# Editing a nanobody against a Nitrospirota pyrophosphokinase

The starting design is a 121-residue nanobody that sits across a helix, a strand and nearby loop residues of its target, 2-amino-4-hydroxy-6-hydroxymethyldihydropteridine pyrophosphokinase from Nitrospirota. All structures and effects on binding here are computed from predictions of the interface, not measured.

Target sequence: MTLIALSIGSNLGKREENINKAIKMLSERGVIVQEVSSFYETEPWGYKDQPAFINIAVKAKTSLSPQKLLDVVKSIELKLGREKNFKWGPRLIDIDIIFYNDLIIDNDEIKIPHPLMQEREFVLKPLVEIMPHMVHPLFQRNIETLLNEFKGGIEIGKNNKHQD

Starting nanobody: QVQLVESGGGSVQAGGSLRLSCAASGYLSSFSIVAWFRQAPGKGDERVAVIFRGANVQNYADSVKGRFTISQDNAKNTVYLQMNSLKPEDTALYYCASRDLFSKSAKYTNWGQGTQVTVSS

Co-folded model of the target and the binder:
Amino acid sequence: MTLIALSIGSNLGKREENINKAIKMLSERGVIVQEVSSFYETEPWGYKDQPAFINIAVKAKTSLSPQKLLDVVKSIELKLGREKNFKWGPRLIDIDIIFYNDLIIDNDEIKIPHPLMQEREFVLKPLVEIMPHMVHPLFQRNIETLLNEFKGGIEIGKNNKHQD
Amino acid sequence: QVQLVESGGGSVQAGGSLRLSCAASGYLSSFSIVAWFRQAPGKGDERVAVIFRGANVQNYADSVKGRFTISQDNAKNTVYLQMNSLKPEDTALYYCASRDLFSKSAKYTNWGQGTQVTVSS
Repeated sequence: MTLIALSIGSNLGKREENINKAIKMLSERGVIVQEVSSFYETEPWGYKDQPAFINIAVKAKTSLSPQKLLDVVKSIELKLGREKNFKWGPRLIDIDIIFYNDLIIDNDEIKIPHPLMQEREFVLKPLVEIMPHMVHPLFQRNIETLLNEFKGGIEIGKNNKHQD
Repeated sequence: QVQLVESGGGSVQAGGSLRLSCAASGYLSSFSIVAWFRQAPGKGDERVAVIFRGANVQNYADSVKGRFTISQDNAKNTVYLQMNSLKPEDTALYYCASRDLFSKSAKYTNWGQGTQVTVSS
């Protein structure tokens, strides 16, 4: 069994019910859910009048390969769908693979760890609650450190030249 | 606030079974994620089972996997822990705890008083 981390977002309809459906469908499809974070509310990207997103982090284990895990995630997103036919509008569910153990994968279909996660408080903050010591395989920092650097990067950037 | 009352503890010989109950009353919005914890003498708390009630998804600690089953009866607002093939090392004070899935914290905010389980050789 391989340790993974997921981010689940919803900004449409019954957001709590959508998250519960996603967790249930993941469990049915070979993702063993171990822990879930609190939700974190963020502003939507792109479309000004969309409702706010709710984001939750999930700590899980799986025997699925990275590609099969991606296929499962995309299948769940499709099955839960976009119930309102907004061309550029809110989604019912987004499920992102954040970590697959310590693997680094960067190709046209799959990017793990999820790119730019270190710049997204809505990913870092929920993830710190359940996996604060998980080490990012590219940056070689744990999630708690990445969140602290995100929040204090301006101040830390001023001073870190004075260390050996 | 949700109020949690455990029952079903007691003494049993090794190999025996017990069923714990965690009955909820009050504000049930905080009864969405429910876990059983245990504290053995001289040890810290161990989460032995959790149920994500809205999804009806369960997870178990390796120490109890295959022997313990967490379940729910939504009509009674009750979560159960069926404990089979009990071992002396399962002796502990068992607590149920709950939190809201969509709270601002992943901490369990509601705790029962605990029920003692004693497994003799």

Numbering is sequential along each chain, not by an antibody scheme. The nanobody's CDR2 covers the target helix from Asn20 to Ser27 and the strand from Val33 to Val36. Framework Arg47 forms a salt bridge with target Glu35, while CDR3 reaches target Glu16, Val36, Phe39 and Glu129. Each mutant is compared with its parent, the best design so far.

## 1. N59L

N59L in CDR2 is predicted to weaken binding sharply. Asn59 hydrogen-bonds to the backbone of target Val33 and rests against Gln34; with leucine, no reliable complex emerges. Leucine is similar in size but cannot hydrogen-bond through its side chain, suggesting that the amide matters.

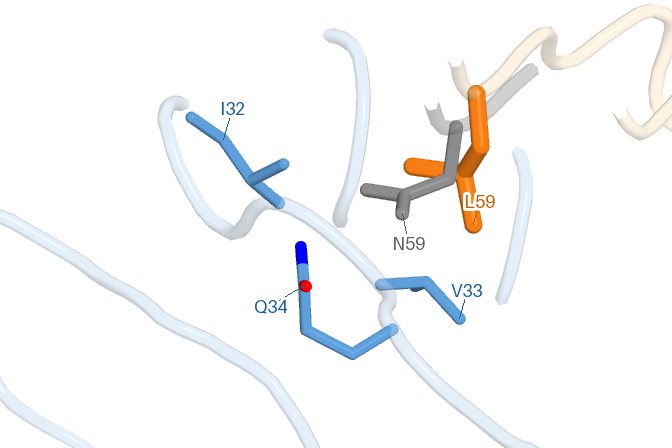
N59L near target Ile32, Val33 and Gln34, with the old side chain gray, the new one orange and target residues blue. Dashes in these pictures mark polar contacts in a single prediction; the text goes by what most predictions agree on, which may be fewer bonds.

## 2. K104E/S105G

Predicted affinity rises with K104E/S105G in CDR3, and this mutant becomes the parent. Lys104 and Ser105 only graze the target. Glu104 lies against target Tyr40 and forms a salt bridge with Lys125, while the Gly105 backbone hydrogen-bonds to target Glu129. Charge pairing and a more flexible backbone may both contribute, but their effects are not separated.

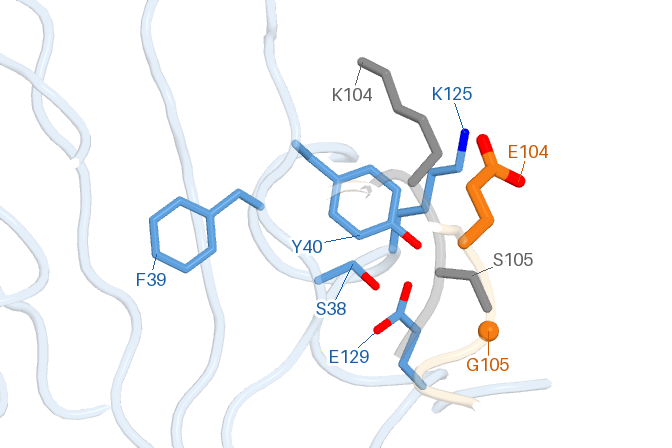
K104E/S105G with target Ser38, Phe39, Tyr40, Lys125 and Glu129.

## 3. A55L

A55L is expected to hurt badly. Ala55 in CDR2 nestles against Asn20 and Ile23 of the target helix, and the leucine mutant cannot be placed with confidence. There is probably room for a methyl group and little more.

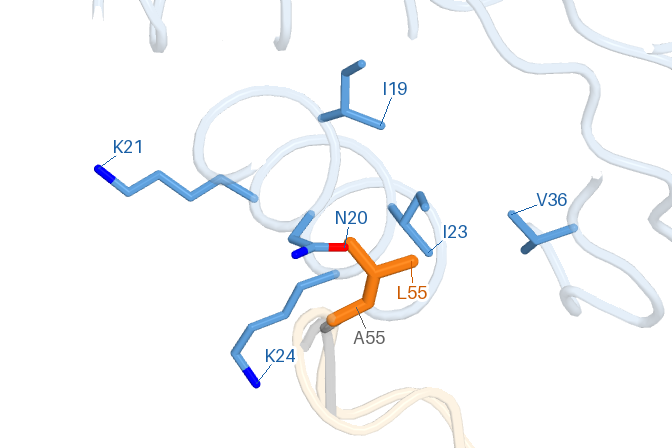
A55L laid onto the parent's pose, near target Asn20, Ile23 and Lys24.

## 4. F102Y

F102Y is superior by the score and is carried forward. Phe102 in CDR3 touches target Glu16, Phe39 and Ile54. Tyrosine gives up target Ile54, keeps the other contacts and adds a hydrogen bond to Glu16. The hydroxyl plausibly suits a spot that is both aromatic and polar.

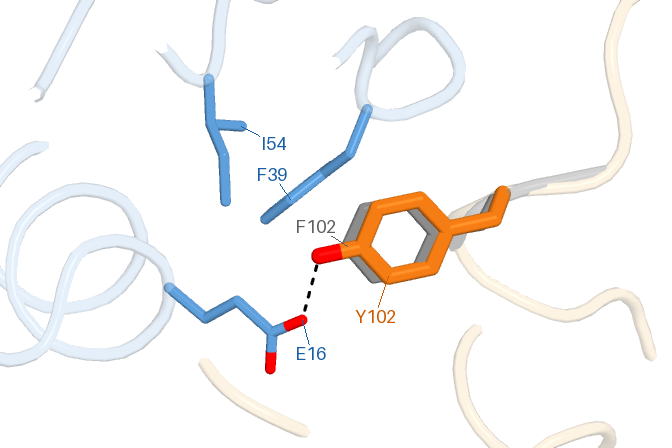
F102Y beside target Glu16, Phe39 and Ile54.

## 5. S103R

With S103R, predicted affinity falls steeply. Either residue hydrogen-bonds through its backbone to target Ser38, but the nanobody loses the Arg99 salt bridge to target Glu35 and the Gly105 bond to target Glu129. The long, charged side chain may unsettle the rest of CDR3.

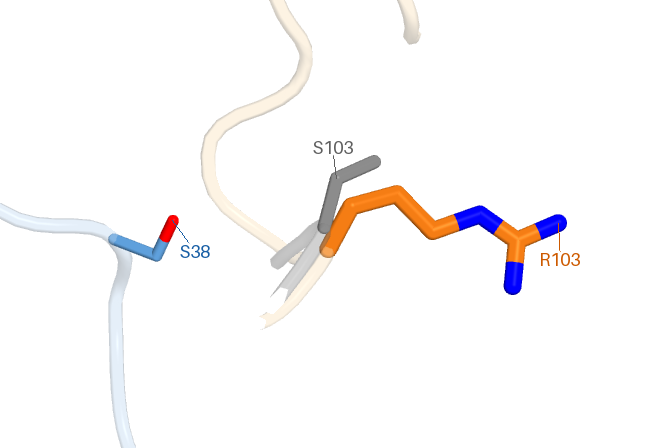
S103R next to target Ser38.

## 6. G54T

G54T is far inferior by the score. Gly54 in CDR2 merely brushes target Asn20, yet threonine leaves no convincing pose. That faint contact does not explain the result; the loop may need a backbone shape that glycine adopts most easily.

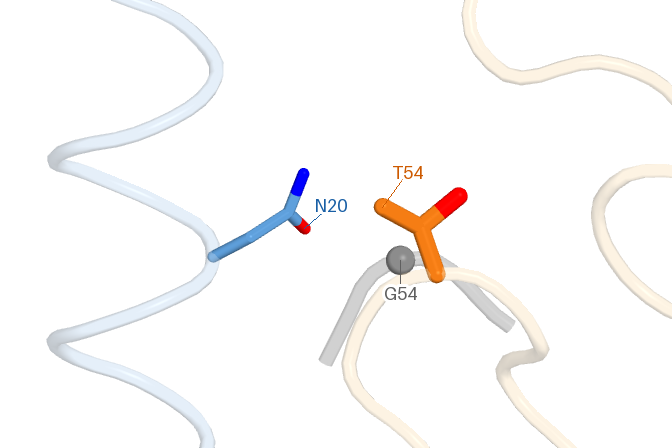
G54T next to target Asn20.

## 7. N59I/L101F

The pair N59I/L101F is predicted to weaken binding greatly. Ile59 still touches target Val33 and Gln34 but lacks asparagine's hydrogen bond. In CDR3, Phe101 retains leucine's contacts with target Phe39 and also reaches Asn20. Nanobody Arg47 and Phe52 both lose contacts along the target strand. The missing bond echoes N59L, although either edit could be responsible.

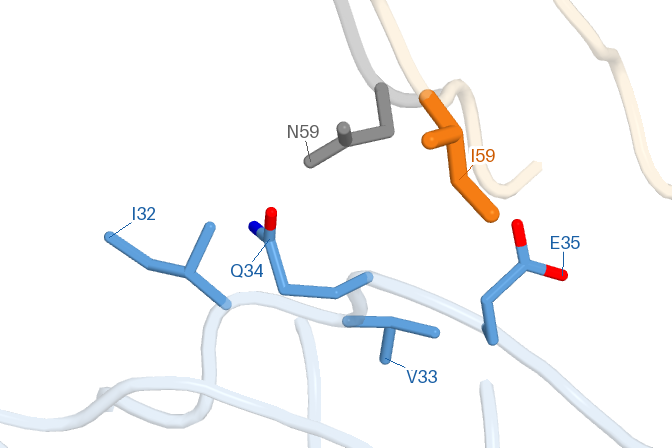
N59I with target Ile32, Val33, Gln34 and Glu35.

## 8. L101Y

Predicted affinity falls a long way with L101Y. Leu101 leans on target Phe39, and their backbones share a hydrogen bond. Tyrosine yields no dependable placement, perhaps because its rigid ring is hard to accommodate so close to the target backbone.

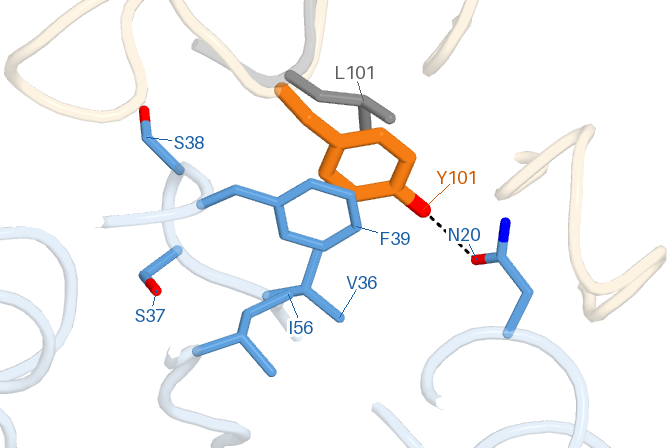
L101Y near target Asn20, Ser37, Ser38 and Phe39.

## 9. L101Q

L101Q is expected to help, making it the new parent. Glutamine preserves leucine's contacts with target Phe39, lies against Ser38 and hydrogen-bonds to the Ser37 backbone. A slim polar side chain seems well suited to these backbone groups.

Elsewhere, nanobody Phe52 reaches target Gln34, and nanobody Asn56 and Gly105 gain backbone hydrogen bonds to target Lys24 and Tyr40, respectively. The bond from Tyr102 to target Glu16 disappears, so it is apparently dispensable.

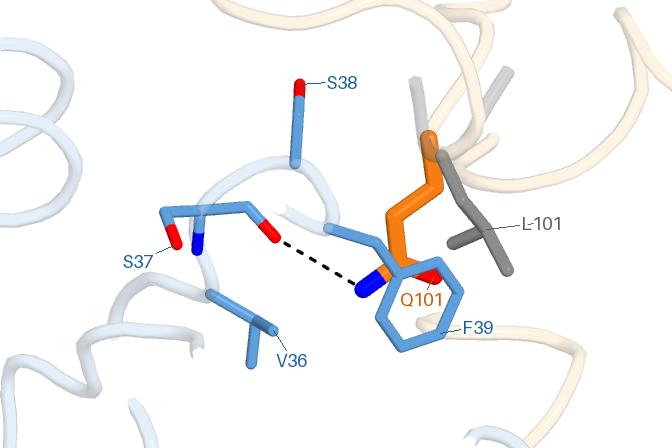
L101Q with target Val36, Ser37, Ser38 and Phe39.

## 10. R99N

R99N in CDR3 is inferior by the score. Arg99 hydrogen-bonds to the backbone of target Val36 and pairs with Glu129, whereas asparagine only skims target Ser38. It probably lacks the necessary reach and charge. New contacts from nanobody Phe31 to target Glu16, Glu17 and Phe39 do not compensate.

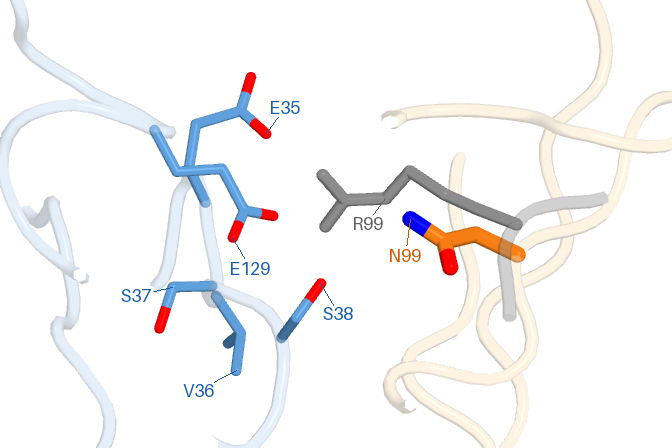
R99N near target Val36, Ser38 and Glu129.

## 11. F52M/N56W

Together, the CDR2 edits F52M/N56W are expected to hurt considerably. Phe52 spans target Val33 through Val36, while methionine loses Gln34 and Glu35 from that stretch. Trp56 hardly meets target Lys24, and the backbone bond made by Asn56 is gone. Either loss could account for the drop.

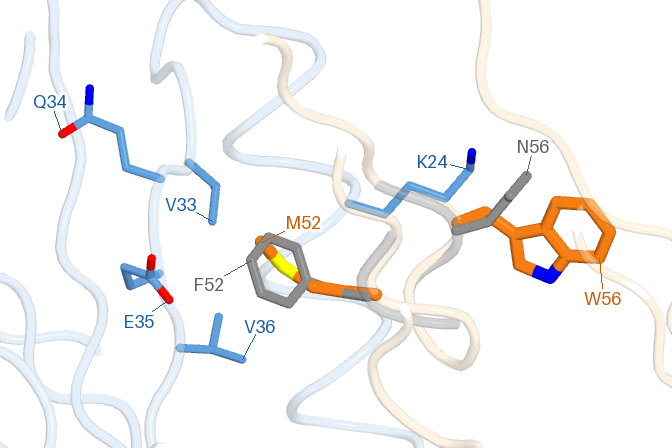
F52M/N56W with target Lys24 and Val33 through Val36.

## 12. G54A/Q101K

G54A/Q101K is much inferior to the parent by the score. Ala54 makes fuller contact with target Asn20 than glycine does. Lys101 keeps its hold on target Phe39 but trades glutamine's contacts with Ser37 and Ser38 for a salt bridge to Glu16. Nanobody Arg99 also loses its bridge to target Glu129. Neither edit is isolated, but a new charge pair evidently guarantees no gain.

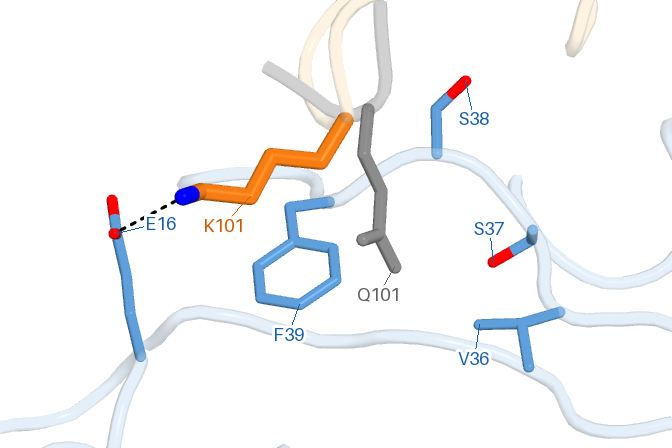
Q101K near target Glu16, Ser37, Ser38 and Phe39.

## 13. Q101L/E104L

Binding is predicted to weaken markedly with Q101L/E104L. Restoring Leu101 removes the bond to target Ser37, reversing an earlier improvement. Leu104 stays against target Tyr40 but cannot reproduce glutamate's salt bridge to Lys125 or its hydrogen bond to the Glu41 backbone. Nonpolar contact appears a poor substitute here, though each edit's share is unknown.

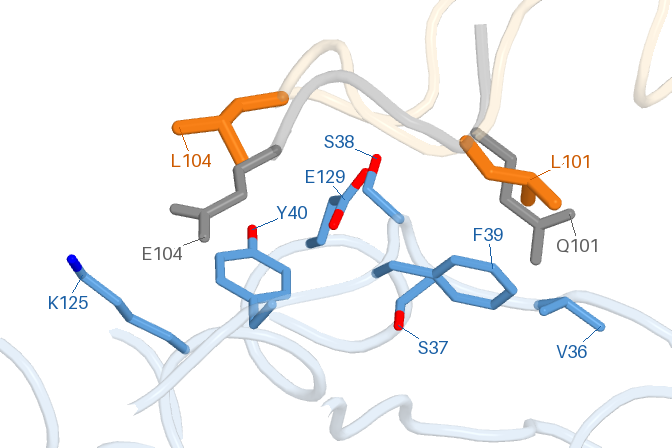
Q101L/E104L with target Ser37, Phe39, Tyr40 and Lys125.

## 14. R99W

R99W is expected to hurt severely. Arginine's links to target Val36 and Glu129 give way to a complex too uncertain to interpret. Taken with R99N, this suggests that the position needs a long, flexible, positive side chain, which bulk alone cannot replace.

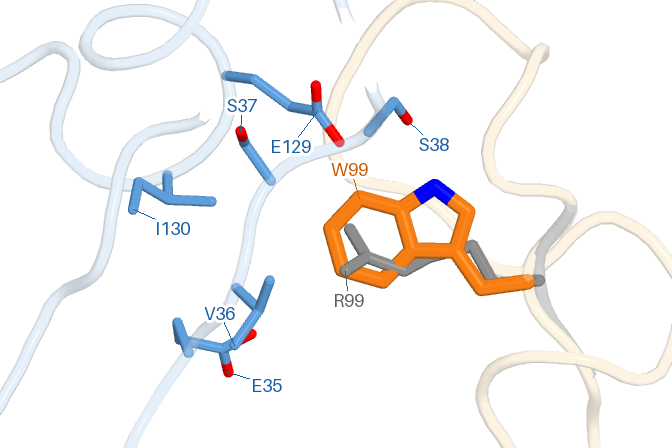
R99W laid onto the parent's pose, near target Glu35, Val36 and Glu129.

## 15. F52D

Predicted affinity falls sharply for F52D. The Phe52 ring covers the target strand, and with aspartate the nanobody finds no well-defined position. The edit removes a broad packing surface and probably puts a negative charge near target Glu35.

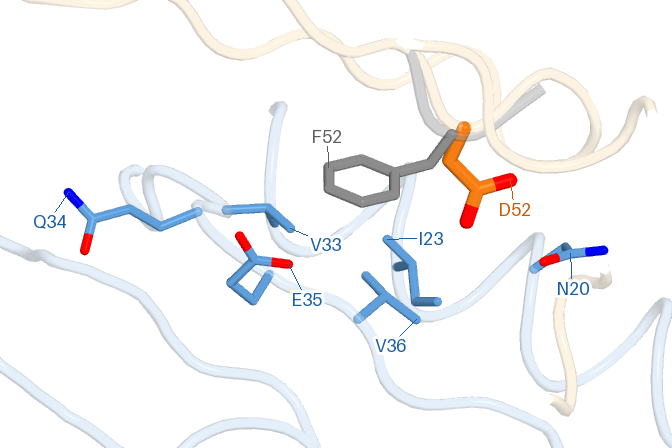
F52D laid onto the parent's pose, beside target Val33 through Val36.

## 16. V57M

V57M in CDR2 is predicted to weaken binding substantially. Val57 fits between helix and strand, touching target Ile23, Lys24, Ser27 and Val33. Methionine keeps only Ser27 and Val33, while nanobody Phe52 and Asn59 lose their packing against target Val33. A compact, branched shape seems to matter beyond hydrophobicity.

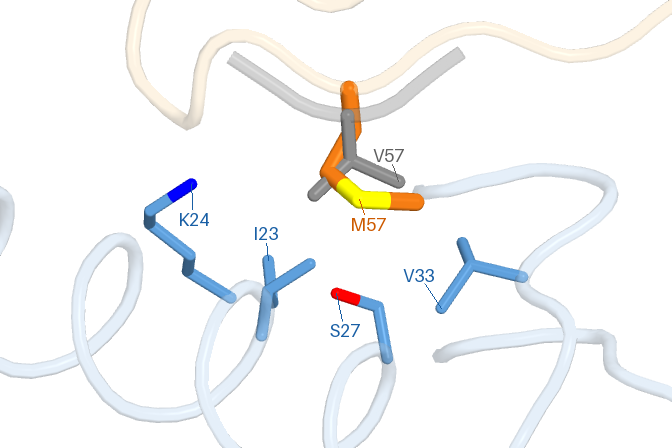
V57M among target Ile23, Lys24, Ser27 and Val33.

## 17. G54P

G54P is expected to hurt. Proline sits more fully against target Asn20 than glycine does, but the nanobody loses the Asn56 bond to target Lys24 and the Arg99 bridge to target Glu129. As with threonine, restricting the backbone may shift the loop.

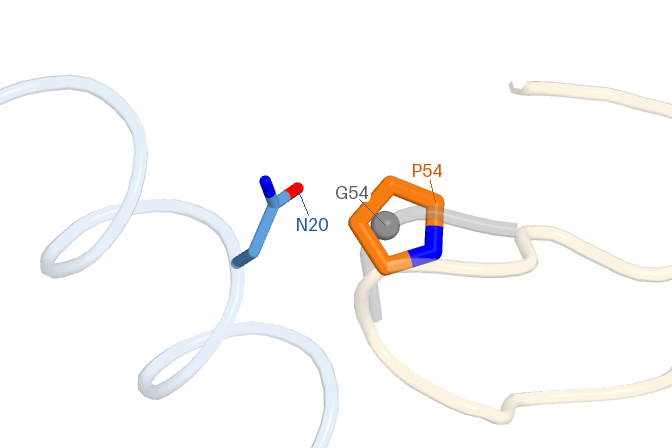
G54P next to target Asn20.

## 18. S103I/A106S

S103I/A106S leaves predicted affinity about level, so the parent stays. Ile103 keeps serine's backbone bond to target Ser38. Where Ala106 only grazes the surface, Ser106 hydrogen-bonds to target Glu129, but nanobody Gly105 loses its own bond to that residue. The gains and losses in CDR3 may simply cancel.

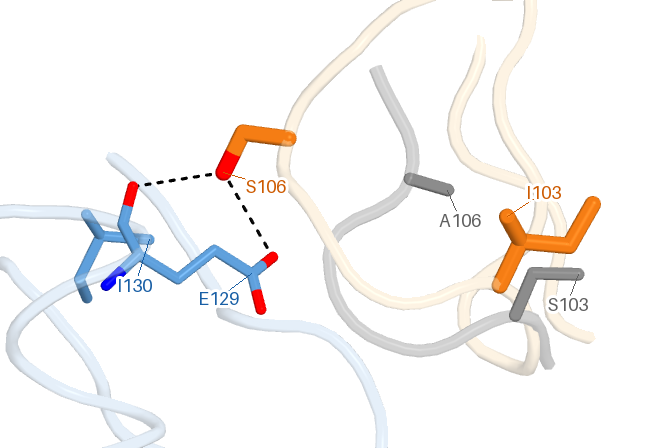
S103I/A106S near target Glu129 and Ile130, with the parent laid onto the new pose.

## The best design and what the target wants

The best design is mutant 9, carrying L101Q/F102Y/K104E/S105G, all in CDR3. It is far superior to the start by the score, and its interface is predicted with confidence.

Final sequence: QVQLVESGGGSVQAGGSLRLSCAASGYLSSFSIVAWFRQAPGKGDERVAVIFRGANVQNYADSVKGRFTISQDNAKNTVYLQMNSLKPEDTALYYCASRDQYSEGAKYTNWGQGTQVTVSS

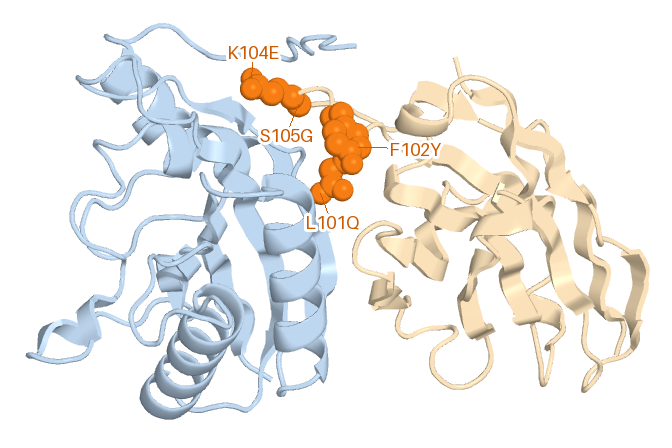
The whole final complex, with the target pale blue, the nanobody pale orange and side chains that differ from the start as orange spheres.

Against the target's helix and strand, the predictions favor the original CDR2: flexible Gly54, small Ala55, compact Val57, aromatic Phe52 and a hydrogen-bonding amide at Asn59. Long, positive nanobody side chains at Arg47 and Arg99 reach both the target backbone and its acidic residues.

Along target Ser37 to Glu41, they favor a more polar CDR3, with Gln101 bonding to backbone and Tyr102 lying against target Glu16 and Phe39. Glu104 and Gly105 are favored as a pair, with the acid facing target Lys125.

The predictions argue against enlarging the nanobody's small CDR2 residues, placing aromatics at 99 or 101, introducing aspartate at 52 or arginine at 103, and swapping side chains that bond to the target backbone for hydrophobic ones.